Sequence changes in a minibinder against a DUF3168 protein

The target is a DUF3168 domain-containing protein from Rhodobacterales.

Target sequence: MDKGPALALQVAVIAALRADLSISELVADRIYDEPPEGAKFPYVRLGAIEPFPQRTSSTDGVRLMFGIEAHSRPIAGRVEATRINEAVIALLGGRTQALSLEGHRMVSLEWMTQTTGRETDGKSYLGITAFQALIEPSGS

Starting binder: MREPRELRFKDEDGDEVVISNVGKITAEMLIFMKRNRFPPEMFEKLLEDIAENDPEVFDAYLAQQ

All structures and binding outcomes here were predicted by computation, and none was measured.

1. S20→I changed a serine in the binder's second strand that lay against target W111 and made backbone hydrogen bonds to target T113 and Q114. Predicted binding came out weaker than for the parent sequence, here the starting binder. The mutant could not be placed reliably, so the cause remained unclear.

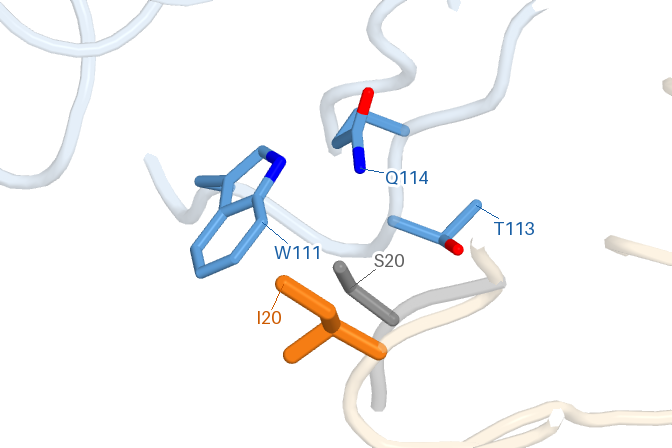
S20→I overlaid on the earlier pose near target W111, T113 and Q114, with the old side chain gray, the new one orange and target residues blue. Each close-up shows one of several predicted models, with close polar atoms joined by dashes; the text follows the consensus of the predictions, so the two can differ.

2. I31→V shortened a first-helix residue with no stable target contact. This mutant was predicted to bind less tightly than the parent sequence. Valine made no contact either, and salt bridges to target R118 and R63 disappeared elsewhere, suggesting an indirect effect.

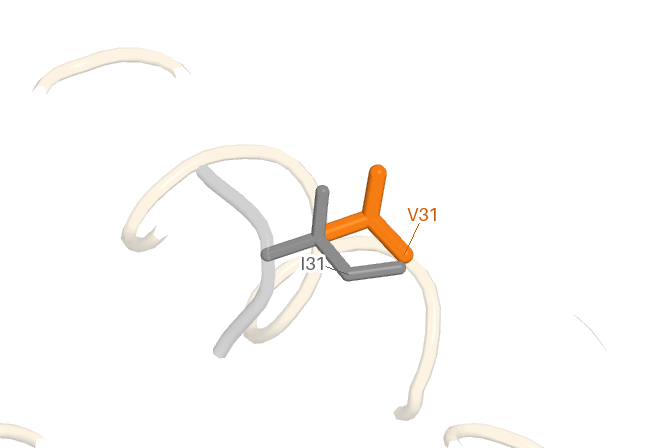
I31→V, with no target residue near enough to draw.

3. S20→I + N21→Y + T26→D altered two strand residues resting on target W111 and a loop threonine grazing target M65. The computed verdict was probably a neutral change. I20 kept its backbone pairing with target Q114, Y21 lay on target T113, and D26 formed a salt bridge with target R63. Bridges to target R118 and E110 were lost, so gains and losses may have cancelled.

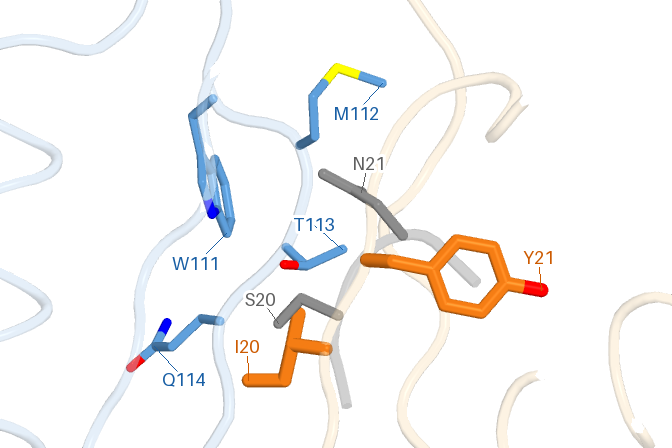
S20→I and N21→Y beside target W111, M112, T113 and Q114.

4. D11→E + N36→H + F38→M replaced a first-strand salt bridge to target R78, a first-helix hydrogen bond to target E50, and a loop ring lying on target T115 and I128. Predicted binding was about equal to the parent sequence's. H36 kept the hydrogen bond and reached target A48, perhaps offsetting E11's loss of the bridge and M38's loss of the I128 contact.

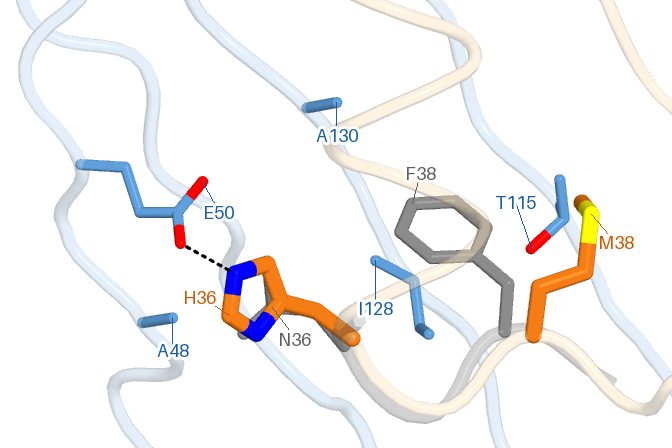
N36→H and F38→M among target A48, E50, T115 and I128.

5. V22→S changed a loop valine just past the second strand that had no lasting target contact. The mutant was predicted to bind far more tightly and became the parent sequence. S22 nestled against target W111 and M112, hydrogen bonded to their backbone, and paired its own backbone with that of M112. A small hydroxyl-bearing residue probably suited the exposed polar edge of this target strand, as valine cannot form side-chain hydrogen bonds.

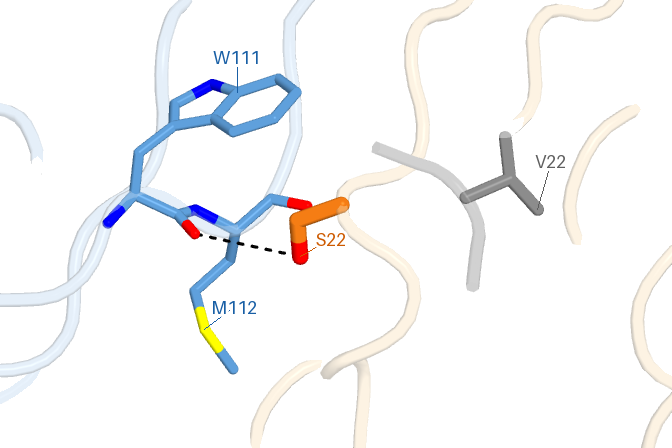
V22→S beside target W111 and M112, with the old binder overlaid on the new pose.

6. I19→T + F32→W + R35→Y changed a strand residue resting on target T115, a helix ring lying across target E50, F52, M65 and F66, and a helix arginine paired with E50. The prediction was a much worse binder. T19 hydrogen bonded to T115, W32 traded F52 for target G67 and A130, and Y35 made no stable contact. The lost charge pair or the bulkier ring could each have been costly.

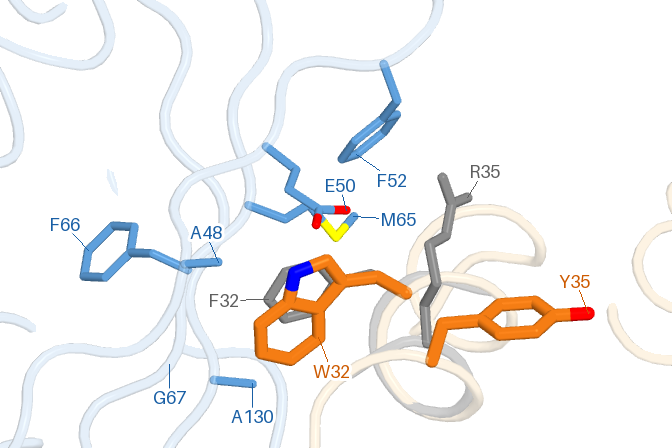
F32→W and R35→Y near target E50, F52, M65, G67 and A130.

7. V18→Q + N21→S + F38→R altered a strand valine whose backbone bonded to target T115, an asparagine skimming target W111 and M112, and the ring on target T113 and I128. Computed binding came out far weaker than for the parent sequence. Q18 paired with the backbone of target T116, S21 made only slight contact, and R38 retained just I128. A charge on this uncharged patch was plausibly unfavorable, though it was not tested alone.

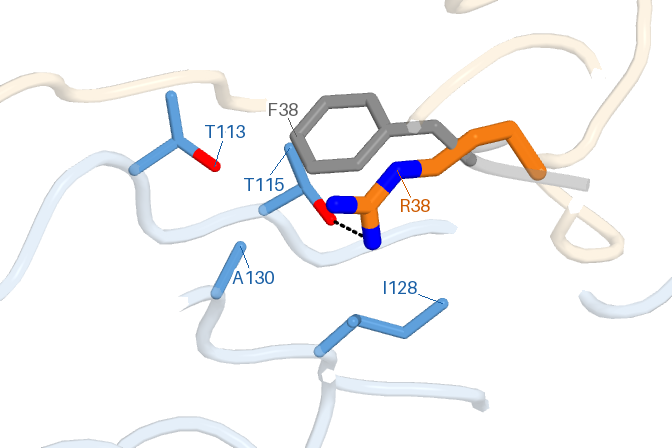
F38→R near target T113, T115, I128 and A130.

8. I25→V + E28→M + M29→L changed a loop residue on target M112 and two helix residues, E28 on target F52 and M29 on target M65, M112 and A130. This mutant was expected to bind far less tightly. No dependable pose emerged, so disruption of this largely hydrophobic cluster was only a possible explanation.

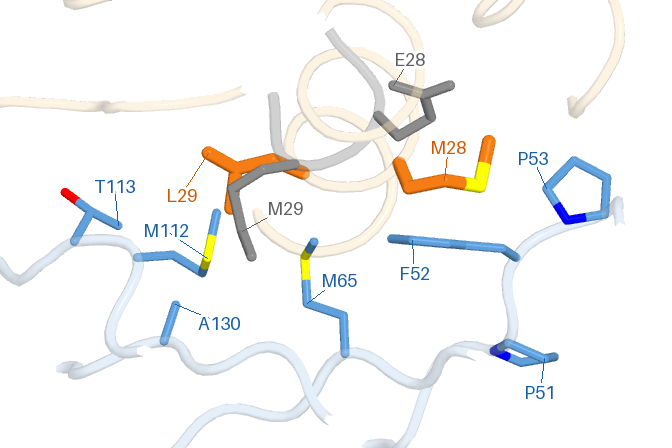
M29→L and E28→M near target F52, M65, M112 and A130.

9. M42→I replaced a second-helix methionine resting on target T115. The predicted result was a worse binder. I42 still touched T115, but binder V18, F38 and P39 lost contacts along that target strand. The branched side chain may have displaced its neighbors where flexible methionine had fitted.

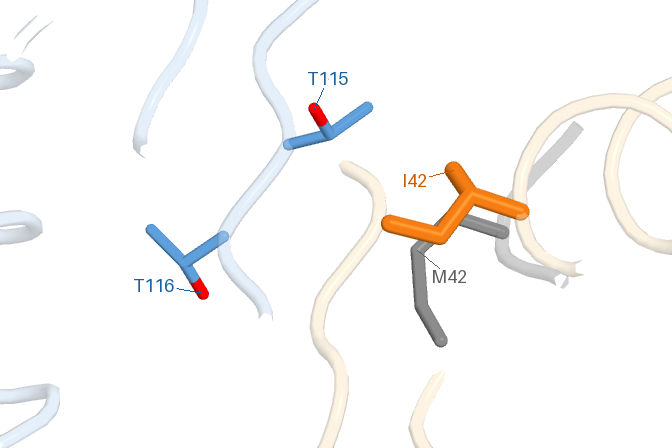
M42→I beside target T115 and T116.

10. M29→K changed the helix methionine lying against target M65, M112 and A130. Predicted binding came out far weaker than for the parent sequence. Lysine kept only the M112 contact. The two side chains are similar in length, so the likely problem was a charged tip in a hydrophobic site.

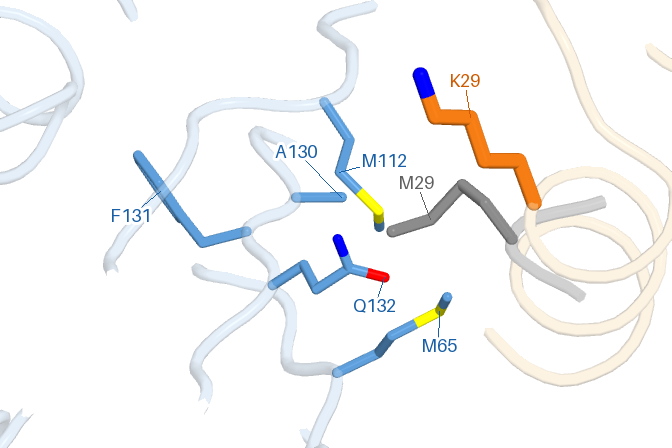
M29→K among target M65, M112 and A130.

11. S20→T added a methyl group to the strand serine touching target W111, T113 and Q114. The mutant was predicted to bind less tightly. T20 kept all of serine's contacts, while binder D11 and D13 lost their salt bridges and V18 switched backbone partners. As with isoleucine, branching may have nudged the strand, although the local contacts showed no defect.

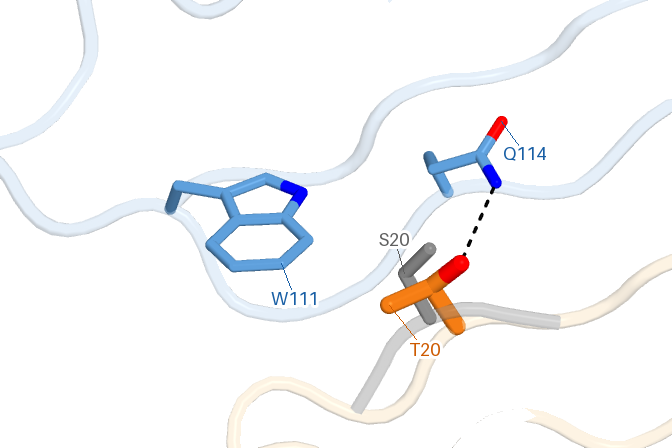
S20→T beside target W111 and Q114.

12. D15→E + E28→D + F32→L altered a strand aspartate grazing target R78 and Y125, the glutamate on target F52, and the ring spanning target E50, F52, M65 and F66. The computed verdict was a much worse binder. The complex could not be modelled with confidence. Shrinking both residues on F52 may have removed important packing, but neither substitution was isolated.

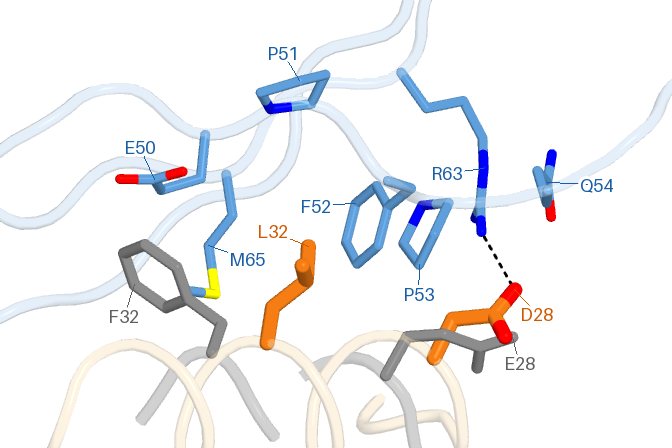
F32→L and E28→D near target E50, F52, R63 and M65.

13. T26→D + I31→T + P39→L changed a loop threonine grazing target M65 and M112, a helix isoleucine grazing target F52, and a loop proline on target T115 and G117. Predicted binding came out stronger, and this mutant became the parent sequence. L39 extended the proline's footprint to target T116, L126 and I128, D26 and binder E28 both paired with target R63, and T31 stayed peripheral. Wider hydrophobic coverage and charge pairing could both have contributed.

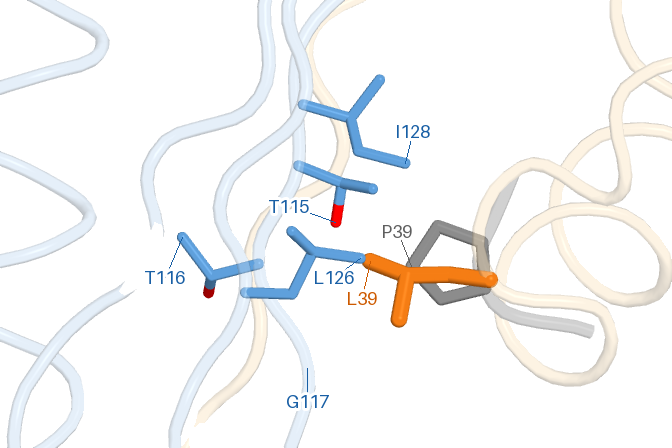
P39→L among target T115, T116, G117, L126 and I128.

14. L39→E replaced the leucine covering target T115 through G117, L126 and I128. This mutant was predicted to bind far less tightly than the parent sequence. Glutamate touched only G117. A carboxylate is costly to remove from water, and this patch apparently offered it no compensating partner.

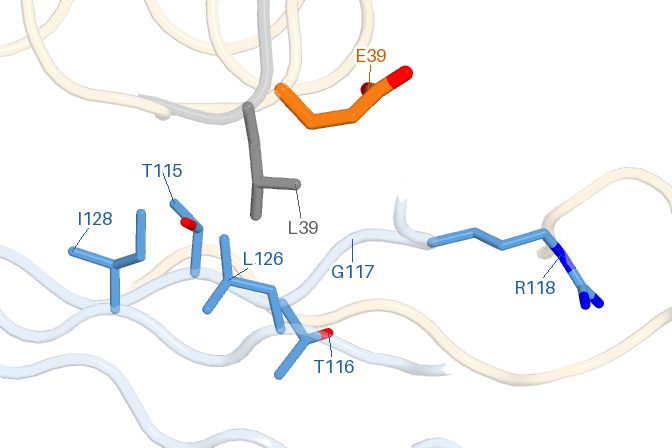
L39→E near target T115, G117, R118, L126 and I128.

15. N21→Y + L46→F + Y61→F altered the asparagine skimming target W111 and M112, a second-helix leucine grazing target T113, and a third-helix tyrosine with no stable target contact. The prediction was a worse binder. Y21 again lay on T113, neither phenylalanine engaged the target, and binder D11 and D13 lost their salt bridges. The contacts did not single out a cause.

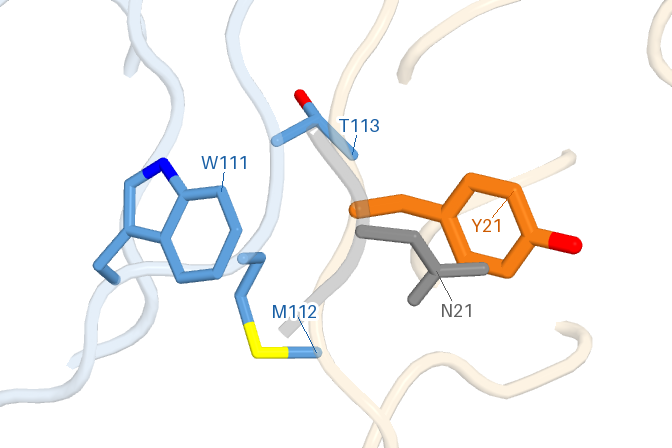
N21→Y beside target W111, M112 and T113.

16. D15→G + S22→V + R35→I changed the aspartate grazing target R78 and Y125, the serine bonded to target W111 and M112, and the arginine paired with target E50. Computed binding came out far weaker. G15 and V22 made no lasting contact, and I35 only brushed E50. Given mutant 5, losing the serine probably explained much of the drop, though the other substitutions may have added to it.

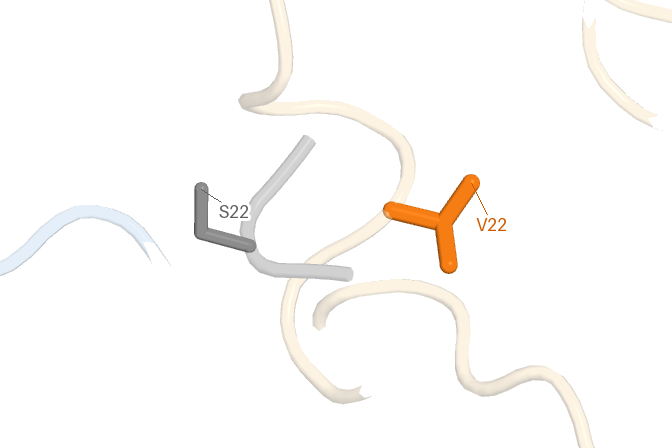
S22→V with the old binder overlaid on the new pose and no target residue near enough to draw.

17. L46→F, now alone, enlarged the helix leucine at the fringe of target T113. The mutant was expected to bind far less tightly than the parent sequence. F46 made no stable target contact, while bonds to target R78, Q114 and T115 were lost elsewhere. The ring may have disturbed the binder's own packing. Why mutant 15, which also carried it, suffered less was unclear.

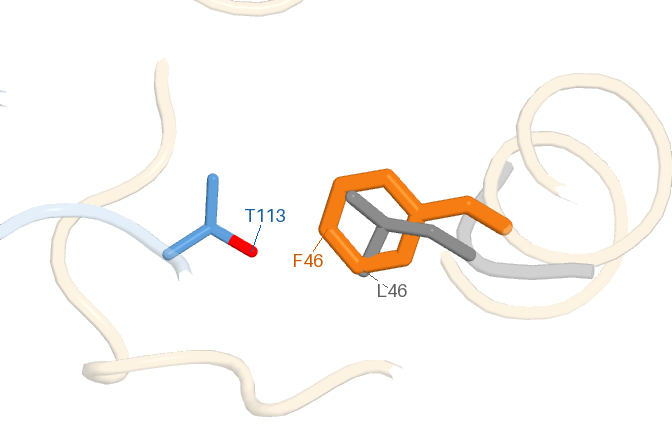
L46→F near target T113.

18. D26→W replaced the loop aspartate paired with target R63. The predicted result was a much worse binder. Tryptophan found no stable contact, and binder E28 also lost its bridge to R63. This site seemed to reward a negative charge more than hydrophobic bulk, supporting a role for D26 in mutant 13.

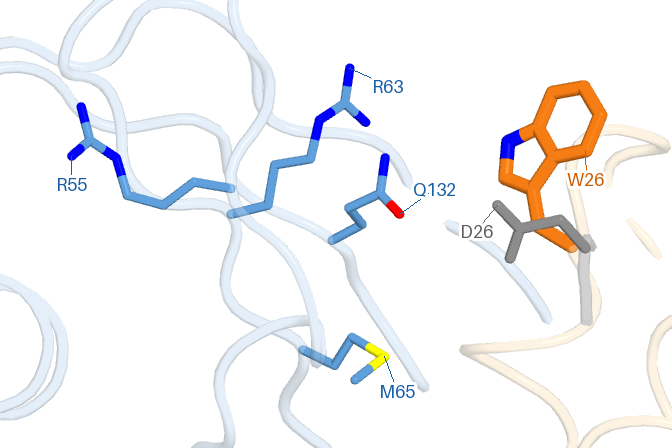
D26→W near target R55, R63, M65 and Q132.

19. D11→R + D13→Y + R35→H changed the binder's salt-bridge partners for target R78, R118 and E50, respectively. Predicted binding came out far weaker than for the parent sequence. R11 hydrogen bonded to the backbone of R118, Y13 only brushed that residue, and H35 hydrogen bonded to E50. The combined loss of charge pairing was the likely cause, since losing D11's bridge had been tolerated in mutant 4.

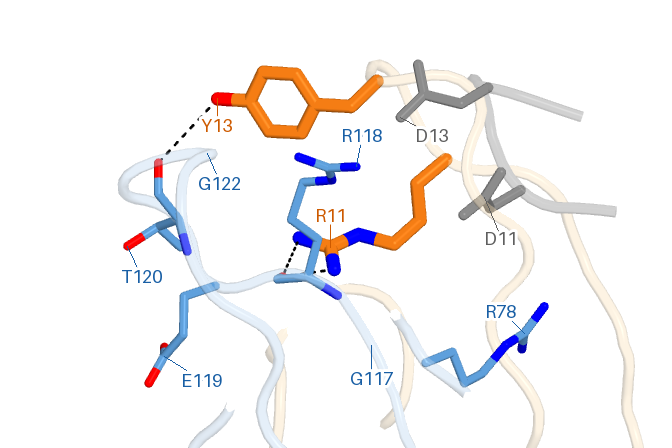
D11→R and D13→Y near target R78, G117, R118 and E119.

The best design was mutant 13, carrying V22→S + T26→D + I31→T + P39→L. It was predicted to bind far better than the starting binder, with a confidently modelled interface.

Final binder: MREPRELRFKDEDGDEVVISNSGKIDAEMLTFMKRNRFLPEMFEKLLEDIAENDPEVFDAYLAQQ

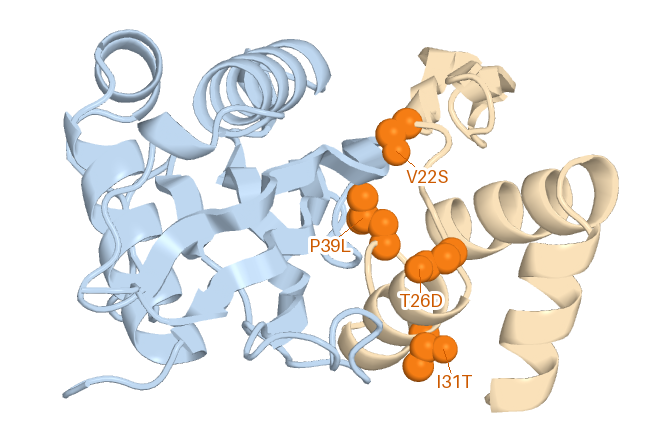
The final complex, with the target pale blue, the binder pale orange and side chains that differ from the start shown as orange spheres.

Overall, the predictions favored a binder that followed the target strand from W111 to T115 with backbone hydrogen bonds, using small serines at binder positions 20 and 22. The clearest single gain came from serine at 22. They also favored hydrophobic side chains across the neighboring sheet: binder M29 on target M65 and M112, F32 on target F52 and M65, F38 and L39 around target I128, and M42 on target T115.

Around that core, the predictions favored complementary charges, with binder D26 and E28 facing target R63, D11 and D13 facing target R78 and R118, and R35 facing target E50. Apart from D26, these were only changed in combination, as were F32 and F38, so their individual importance was less certain. The predictions argued against charges at binder positions 29 and 39, branching at 20 and 42, and large aromatic rings at 26 and 46.